# Reading a minibinder's interface with a Roseibium ferredoxin

The starting design is an 88-residue minibinder that lays two helices against a ferredoxin family protein from Roseibium.

Target sequence: MTLVITSTCIDVKDGICTTVCPVDCIYEGERMFYIHPTECIECGMCESICPVDAIRYADEVEEAQHAFLAINDAAFRDGADTLLEPGGWSKGDEPLKDPPGLATLAEHYLRKDTL

Starting binder: DIERIIFKFADALAIVLGYLEKLIVKAKKNPSKALLYYLKKIFIRMMRAYDRFERYLEKEYPGSDALALAKRIFEYYRERHEELFRQL

Structure prediction before any mutation:
């Protein structure tokens, strides 16, 4: 499976996770970072160092954050639902567009209103 | 290819080691429950990261010189991280 970045990264974007990824599979987005689902080797270095505790192994994502399983995957999909394979992130690369649904999720998590 | 990934993982281990060194100096001067908790969290998650990466190499490159190289590097860094954690 993979690691995934969850809600506490939104509008924080600390970025230390990118410095410890041995395969450079963590990509800057507009409001958060995203982990590529097939480039990731599941080592967990990013989880160990994230200061806002945003990162989880996919099988350990708490129920309230399950939407981020789809969000991290969607960040790498084009309009034809084809998985893009960028081949590694470098600092200075143009940020990915945030995937559909992120703004709605951010509203729910950042406002503390749960439905 | 795989050797490059192993060396990048080792670089990541070194980055985390340096970060822990700074935090341990801080914790010795101004101990706090929150800082101690954070240091323990990093250490525990680092030990899991060693195991996960070794498992990846065992799965993808069983019996390889790359796996043997990684195990030697991990033993070195694991010992260094454990030595630092003992200072807490």
């Amino acid at each position: 499976m993979t690691l995934v970045i969850t809600s506490t990264c939104i509008d924080v974007k600390d970025g230390i996770c990118t410095t410890v990824c041995p395969v450079d599979c963590i990509y800057e987005g507009e409001r958060m970072f995203y982990i590529h689902p097939t480039e990731c080797i599941e080592c967990g270095m990013c989880e160990s160092i994230c200061p806002v505790d945003a990162i989880r192994y996919a099988d350990e994502v708490e129920e309230a954050q399950h939407a981020f399983l789809a969000i991290n995957d969607a960040a790498f999909r084009d309009g034809a639902d084809t998985l893009l394979e960028p081949g590694g992130w470098s600092k200075g690369d143009e940020p990915l567009k945030d995937p559909p649904g992120l703004a709605t999720l951010a509203e729910h998590y950042l406002r503390k209103d749960t439905l | 290819d795989i050797e490059r990934i192993i060396f990048k993982f080792a670089d990541a281990l070194a980055i985390v080691l340096g970060y822990l060194e700074k935090l341990i100096v801080k914790a010795k001067k101004n101990p706090s429950k929150a800082l101690l908790y954070y240091l323990k969290k990093i250490f525990i998650r680092m030990m899991r990261a060693y195991d996960r990466f070794e498992r990846y190499l065992e799965k993808e490159y069983p019996g390889s010189d790359a796996l043997a190289l990684a195990k030697r590097i991990f033993e070195y860094y694991r010992e260094r991280h454990e030595e630092l954690f003992r200072q807490l």

Helix 1 covers a hydrophobic patch formed by the target's Val20, Pro22, Val23, Met45 and Ile49. Helix 2 sets aromatic rings against target Ile41 and reaches target Glu47, Asp53 and Glu60 with arginines. All structures and binding outcomes here are computed rather than measured.

## 1. Arginine 45 to leucine, alanine 49 to glycine

The short version for this pair: worse predicted binding. In the starting design, binder Arg45 forms salt bridges with target Glu47 and Asp53, and binder Ala49 rests on target Met45. The variant cannot be placed reliably, so either lost charge pairing or glycine's tendency to loosen helices could be responsible.

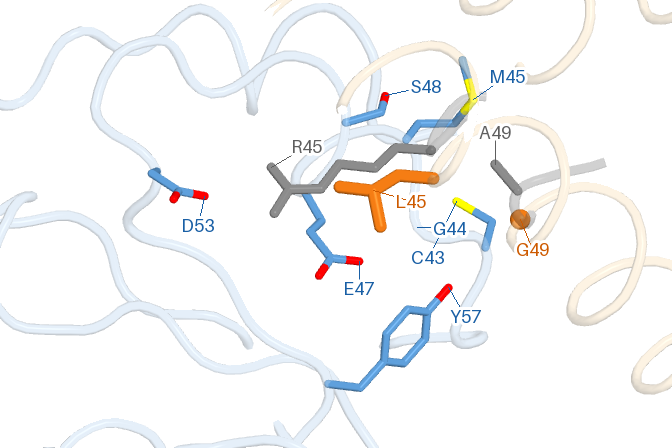
Arginine 45 to leucine and alanine 49 to glycine, with old side chains gray, new ones orange, and target residues including Met45, Glu47 and Asp53 blue. Throughout, dashed lines are the polar contacts of just the one model drawn; the text goes by what most predictions agree on, which may be fewer bonds.

## 2. Valine 16 to leucine

This variant is predicted to bind more weakly than the running best, still the starting design. Both side chains lie against target Ile49. Binder Arg52 loses touch with target Cys43, but the contacts do not clearly explain the decline.

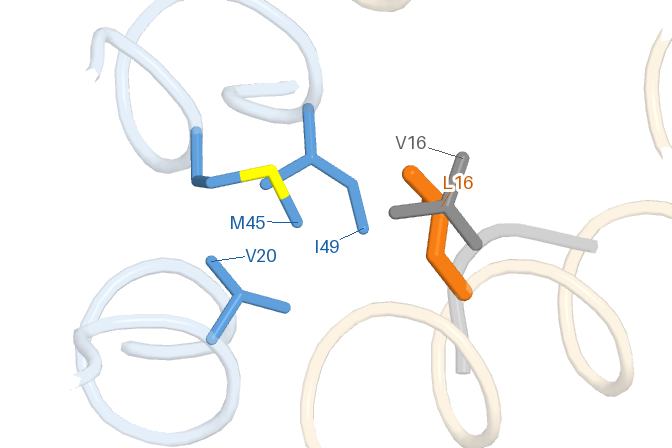
Valine 16 to leucine, beside target Val20, Met45 and Ile49.

## 3. Alanine 12 to tryptophan

In predicted binding, this variant falls far below the running best. Binder Ala12 sits against target Val20, in the middle of helix 1's contact face. With tryptophan, no dependable arrangement emerges, perhaps because the broad, rigid ring cannot fit there.

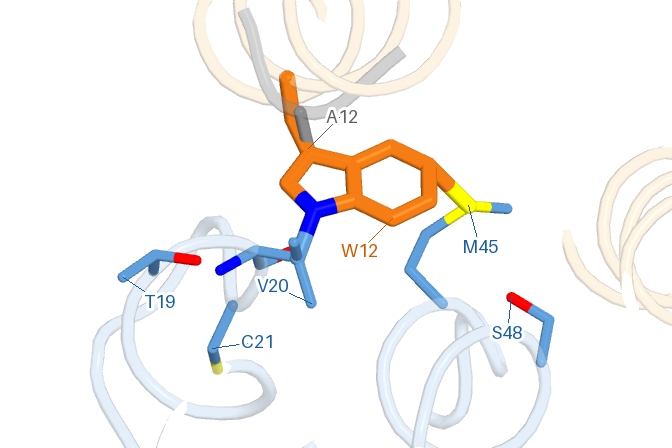
Alanine 12 to tryptophan, near target Val20, Cys21 and Met45.

## 4. Alanine 12 to arginine, arginine 52 to tryptophan

The short version here: much worse predicted binding. One substitution brings charge to the hydrophobic site by target Val20; the other puts a bulky ring where binder Arg52 meets target Cys43 and Tyr57. Either could disrupt the fit, and the modelled complex is too uncertain to say which.

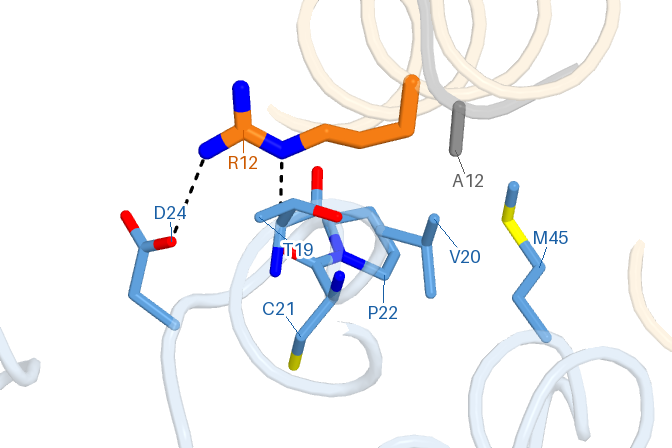
Alanine 12 to arginine, near target Val20, Pro22 and Asp24.

## 5. Arginine 48 to aspartate

This variant is expected to show weaker binding than the running best. Binder Arg48, on helix 2, pairs with target Glu47 and Glu60 and leans on Tyr57. Aspartate only grazes that tyrosine and brings negative charge to an acidic patch. New contacts elsewhere, including a hydrogen bond from binder Arg52 to target Tyr57, apparently cannot compensate.

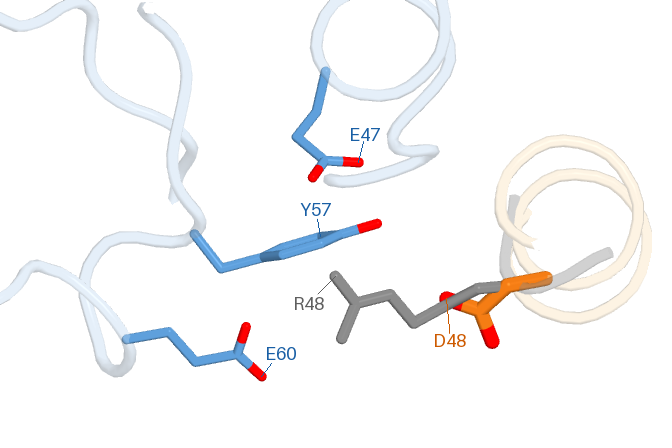
Arginine 48 to aspartate, with target Glu47, Tyr57 and Glu60.

## 6. Isoleucine 42 to threonine

This variant outperforms the running best in predicted binding. On helix 2, Ile42 only brushes target Ser48 and Ile49, whereas threonine hydrogen-bonds to the backbone of Ser48. Binder Ala12 also gains contact with target Met45. Trading a marginal contact for a directed bond plausibly explains the gain, and Thr42 is carried forward.

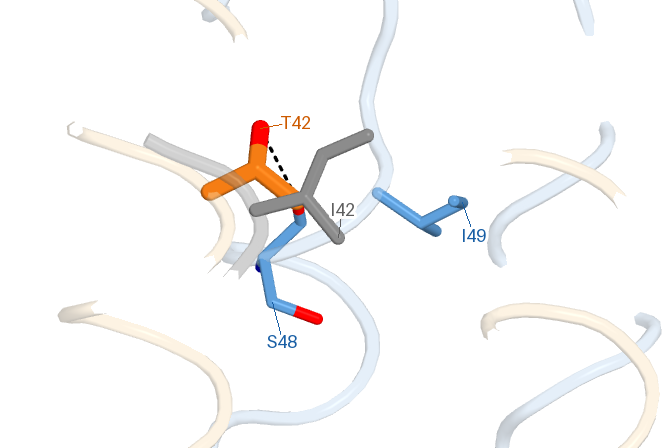
Isoleucine 42 to threonine, beside target Ser48 and Ile49.

## 7. Phenylalanine 9 to tyrosine

The short version for this substitution: essentially no change in predicted binding. Either ring on helix 1 nestles against target Pro22, Cys43 and Met45, and the added hydroxyl finds no hydrogen-bond partner on the target. Some contacts shift elsewhere, but the running best keeps Phe9.

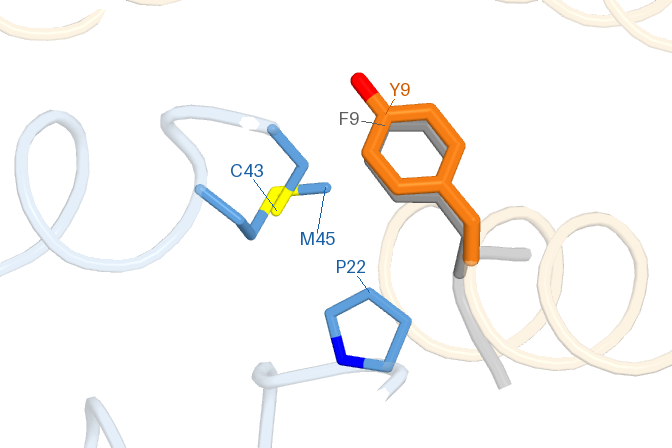
Phenylalanine 9 to tyrosine, with target Pro22, Cys43 and Met45.

## 8. Lysine 8 to arginine

This variant is expected to bind on par with the running best. Arginine preserves helix 1's salt bridge to target Asp24 and its packing against Pro22, adding a hydrogen bond to the target backbone at Cys21. The shared charge may matter more than the extra bond. Lys8 stays.

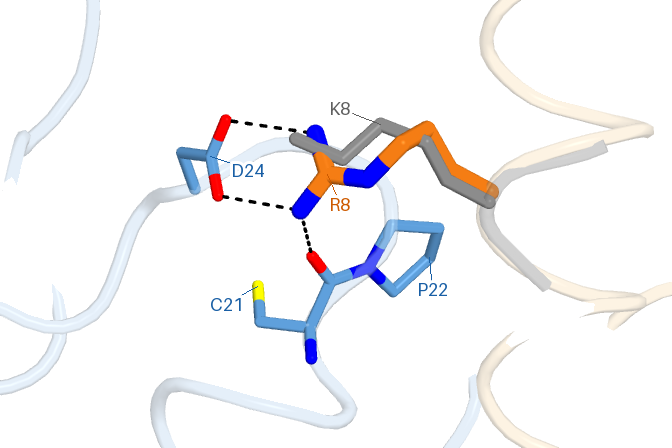
Lysine 8 to arginine, near target Cys21, Pro22 and Asp24.

## 9. Arginine 45 to leucine

Predicted binding parallels that of the running best. Leucine still lies against target Glu47 and Ser48 but gives up the salt bridges to Glu47 and Asp53. It also removes a positive charge near target Arg56, which may offset the loss. This casts suspicion on the glycine in variant 1, although that design lacked Thr42. The binder keeps Arg45.

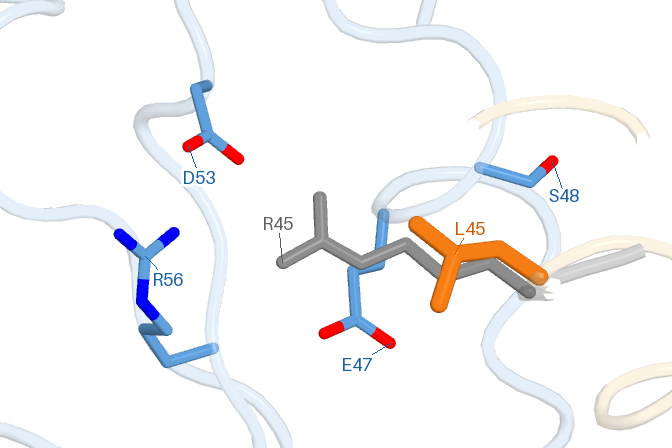
Arginine 45 to leucine, among target Glu47, Ser48, Asp53 and Arg56.

## 10. Arginine 48 to tryptophan

In short, predicted binding is worse. Tryptophan makes no lasting contact where arginine engaged target Glu47, Glu60 and Tyr57. Together with the aspartate result, this suggests that the site needs a long, positive side chain and that bulk is no substitute.

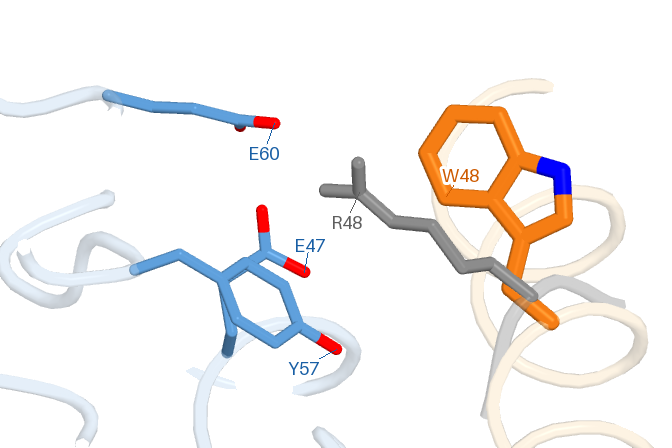
Arginine 48 to tryptophan, with target Glu47, Tyr57 and Glu60.

## 11. Lysine 8 to glutamate, arginine 48 to methionine

This variant is predicted to bind far more weakly than the running best. Glutamate puts a like charge near target Asp24, while methionine cannot form salt bridges with target Glu47 and Glu60. Losing charge pairing on both helices is a plausible cause, but there is no trustworthy pose, and the two effects cannot be separated.

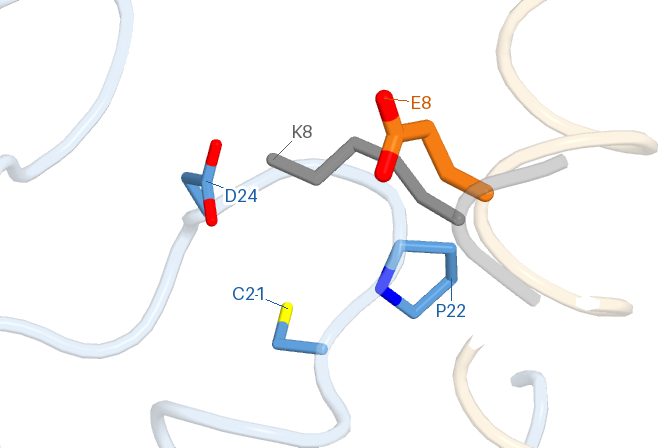
Lysine 8 to glutamate, near target Cys21, Pro22 and Asp24.

## 12. Lysine 41 to aspartate

In modelled binding, this variant underperforms the running best. Binder Lys41, on helix 2, forms a salt bridge with target Asp53, whereas aspartate holds no stable contact. Its short reach and reversed charge probably both work against it.

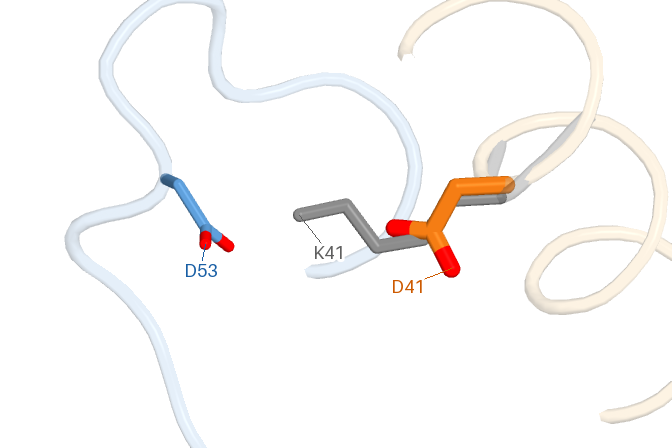
Lysine 41 to aspartate, opposite target Asp53.

## 13. Alanine 12 to methionine, lysine 41 to arginine

The short version for this pair: better predicted binding. Where binder Ala12 touched target Val20 and Met45, methionine lies across Val20, Cys21 and Pro22. Being flexible and uncharged, it may settle where tryptophan and arginine seemingly could not. Binder Arg41 keeps the salt bridge to target Asp53 and adds hydrogen bonds to the target backbone at Ser48 and Cys50.

Elsewhere, binder Val16, Tyr19 and Tyr38 gain packing, while Met46 and Arg52 lose some. Neither substitution can be credited alone, and both are carried forward.

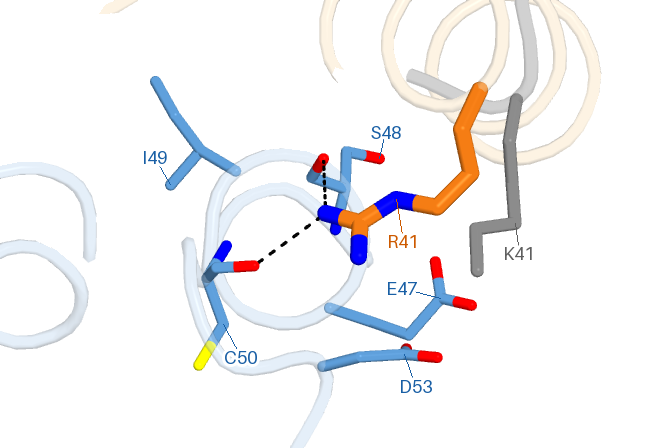
Lysine 41 to arginine, with target Ser48, Cys50 and Asp53.

## 14. Alanine 49 to arginine

This variant is expected to show much weaker binding than the running best. Binder Ala49 now sits against target Gly44, a close approach that probably leaves no room for arginine. The variant has no reliably modelled position on the target, so crowding remains an inference.

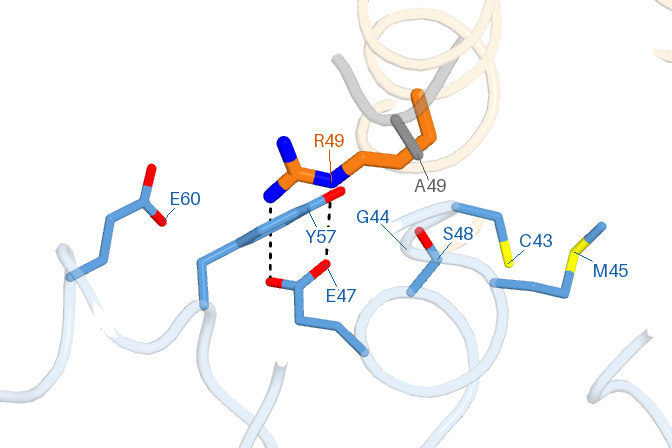
Alanine 49 to arginine, near target Gly44, Met45 and Glu47.

## 15. Tyrosine 56 to phenylalanine

Computed binding roughly matches that of the running best. Tyr56, toward the end of helix 2, rests on target Ile41, which phenylalanine only skims. The hydroxyl and the closer contact seem to contribute little. Tyr56 stays.

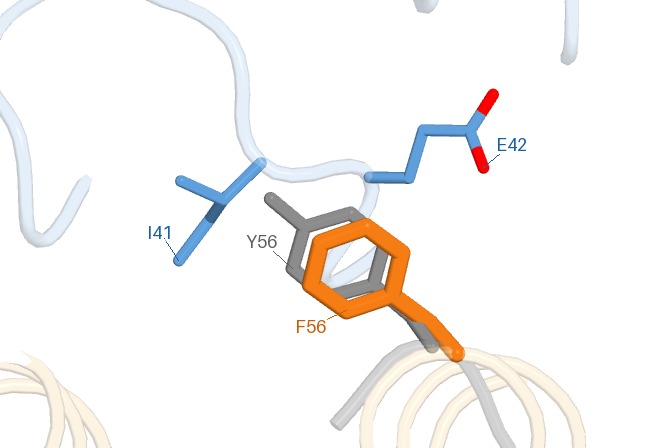
Tyrosine 56 to phenylalanine, beside target Ile41 and Glu42.

## 16. Phenylalanine 9 to tyrosine

The short version, with Met12 and Arg41 now in the binder: better predicted binding. The ring still meets target Pro22, Cys43 and Met45. Nearby, binder Met12 gains contact with target Met45, while binder Met46 shifts from target Met45 to Ser48.

The ring's own contacts do not explain the gain. Since the same substitution was neutral in variant 7, the benefit may come from repacking among its new surroundings. Tyr9 is kept.

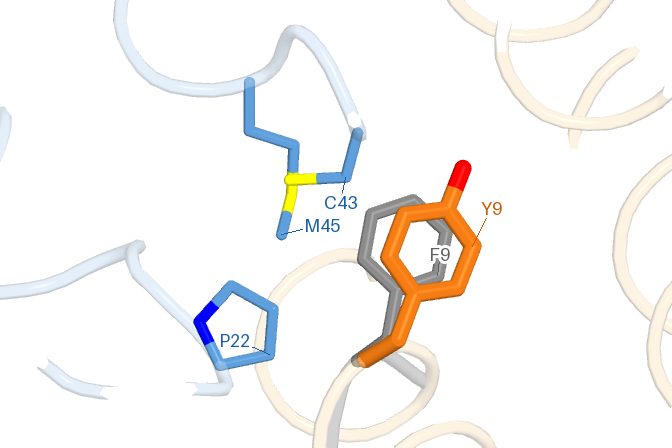
Phenylalanine 9 to tyrosine, against target Pro22, Cys43 and Met45.

## The resulting design

The overall best is variant 16, which combines phenylalanine 9 to tyrosine, alanine 12 to methionine, lysine 41 to arginine and isoleucine 42 to threonine. Its interface is confidently modelled, and it is predicted to bind far better than the starting design.

Final binder: DIERIIFKYADMLAIVLGYLEKLIVKAKKNPSKALLYYLKRTFIRMMRAYDRFERYLEKEYPGSDALALAKRIFEYYRERHEELFRQL

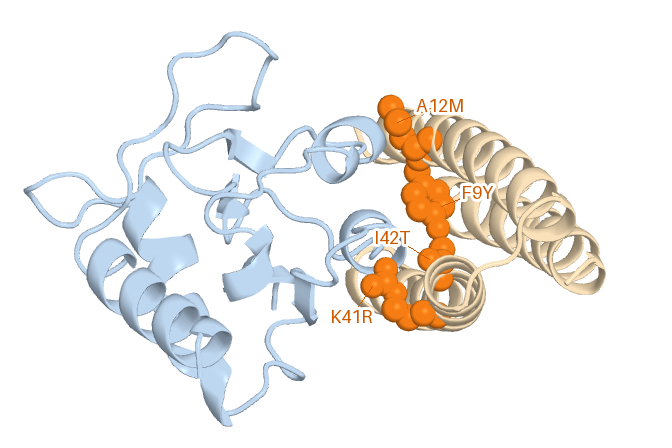
The final complex, with the target pale blue, the binder pale orange and the substituted side chains as orange spheres.

## What this target wants

On helix 1, the predictions favor a hydrophobic face over target Val20, Pro22, Met45 and Ile49. That means an aromatic ring at binder position 9, methionine at 12 (tested only together with Arg41), and valine over leucine at 16. Tyrosine is the preferred ring once Met12 and Arg41 are present. At binder position 8, either lysine or arginine can pair with target Asp24.

On helix 2, they favor Arg48 facing target Glu47 and Glu60, a positive residue at 41 facing target Asp53, and hydrogen bonds from Arg41 and Thr42 to the target backbone around Ser48. Binder position 49 does best as alanine, while 45 tolerates leucine and 56 tolerates phenylalanine.

The predictions argue against aspartate at binder positions 41 and 48, tryptophan at 12 and 48, and arginine at 49. Glutamate at 8, arginine at 12, methionine at 48, glycine at 49 and tryptophan at 52 are also suspect, though each was tried only as part of a pair.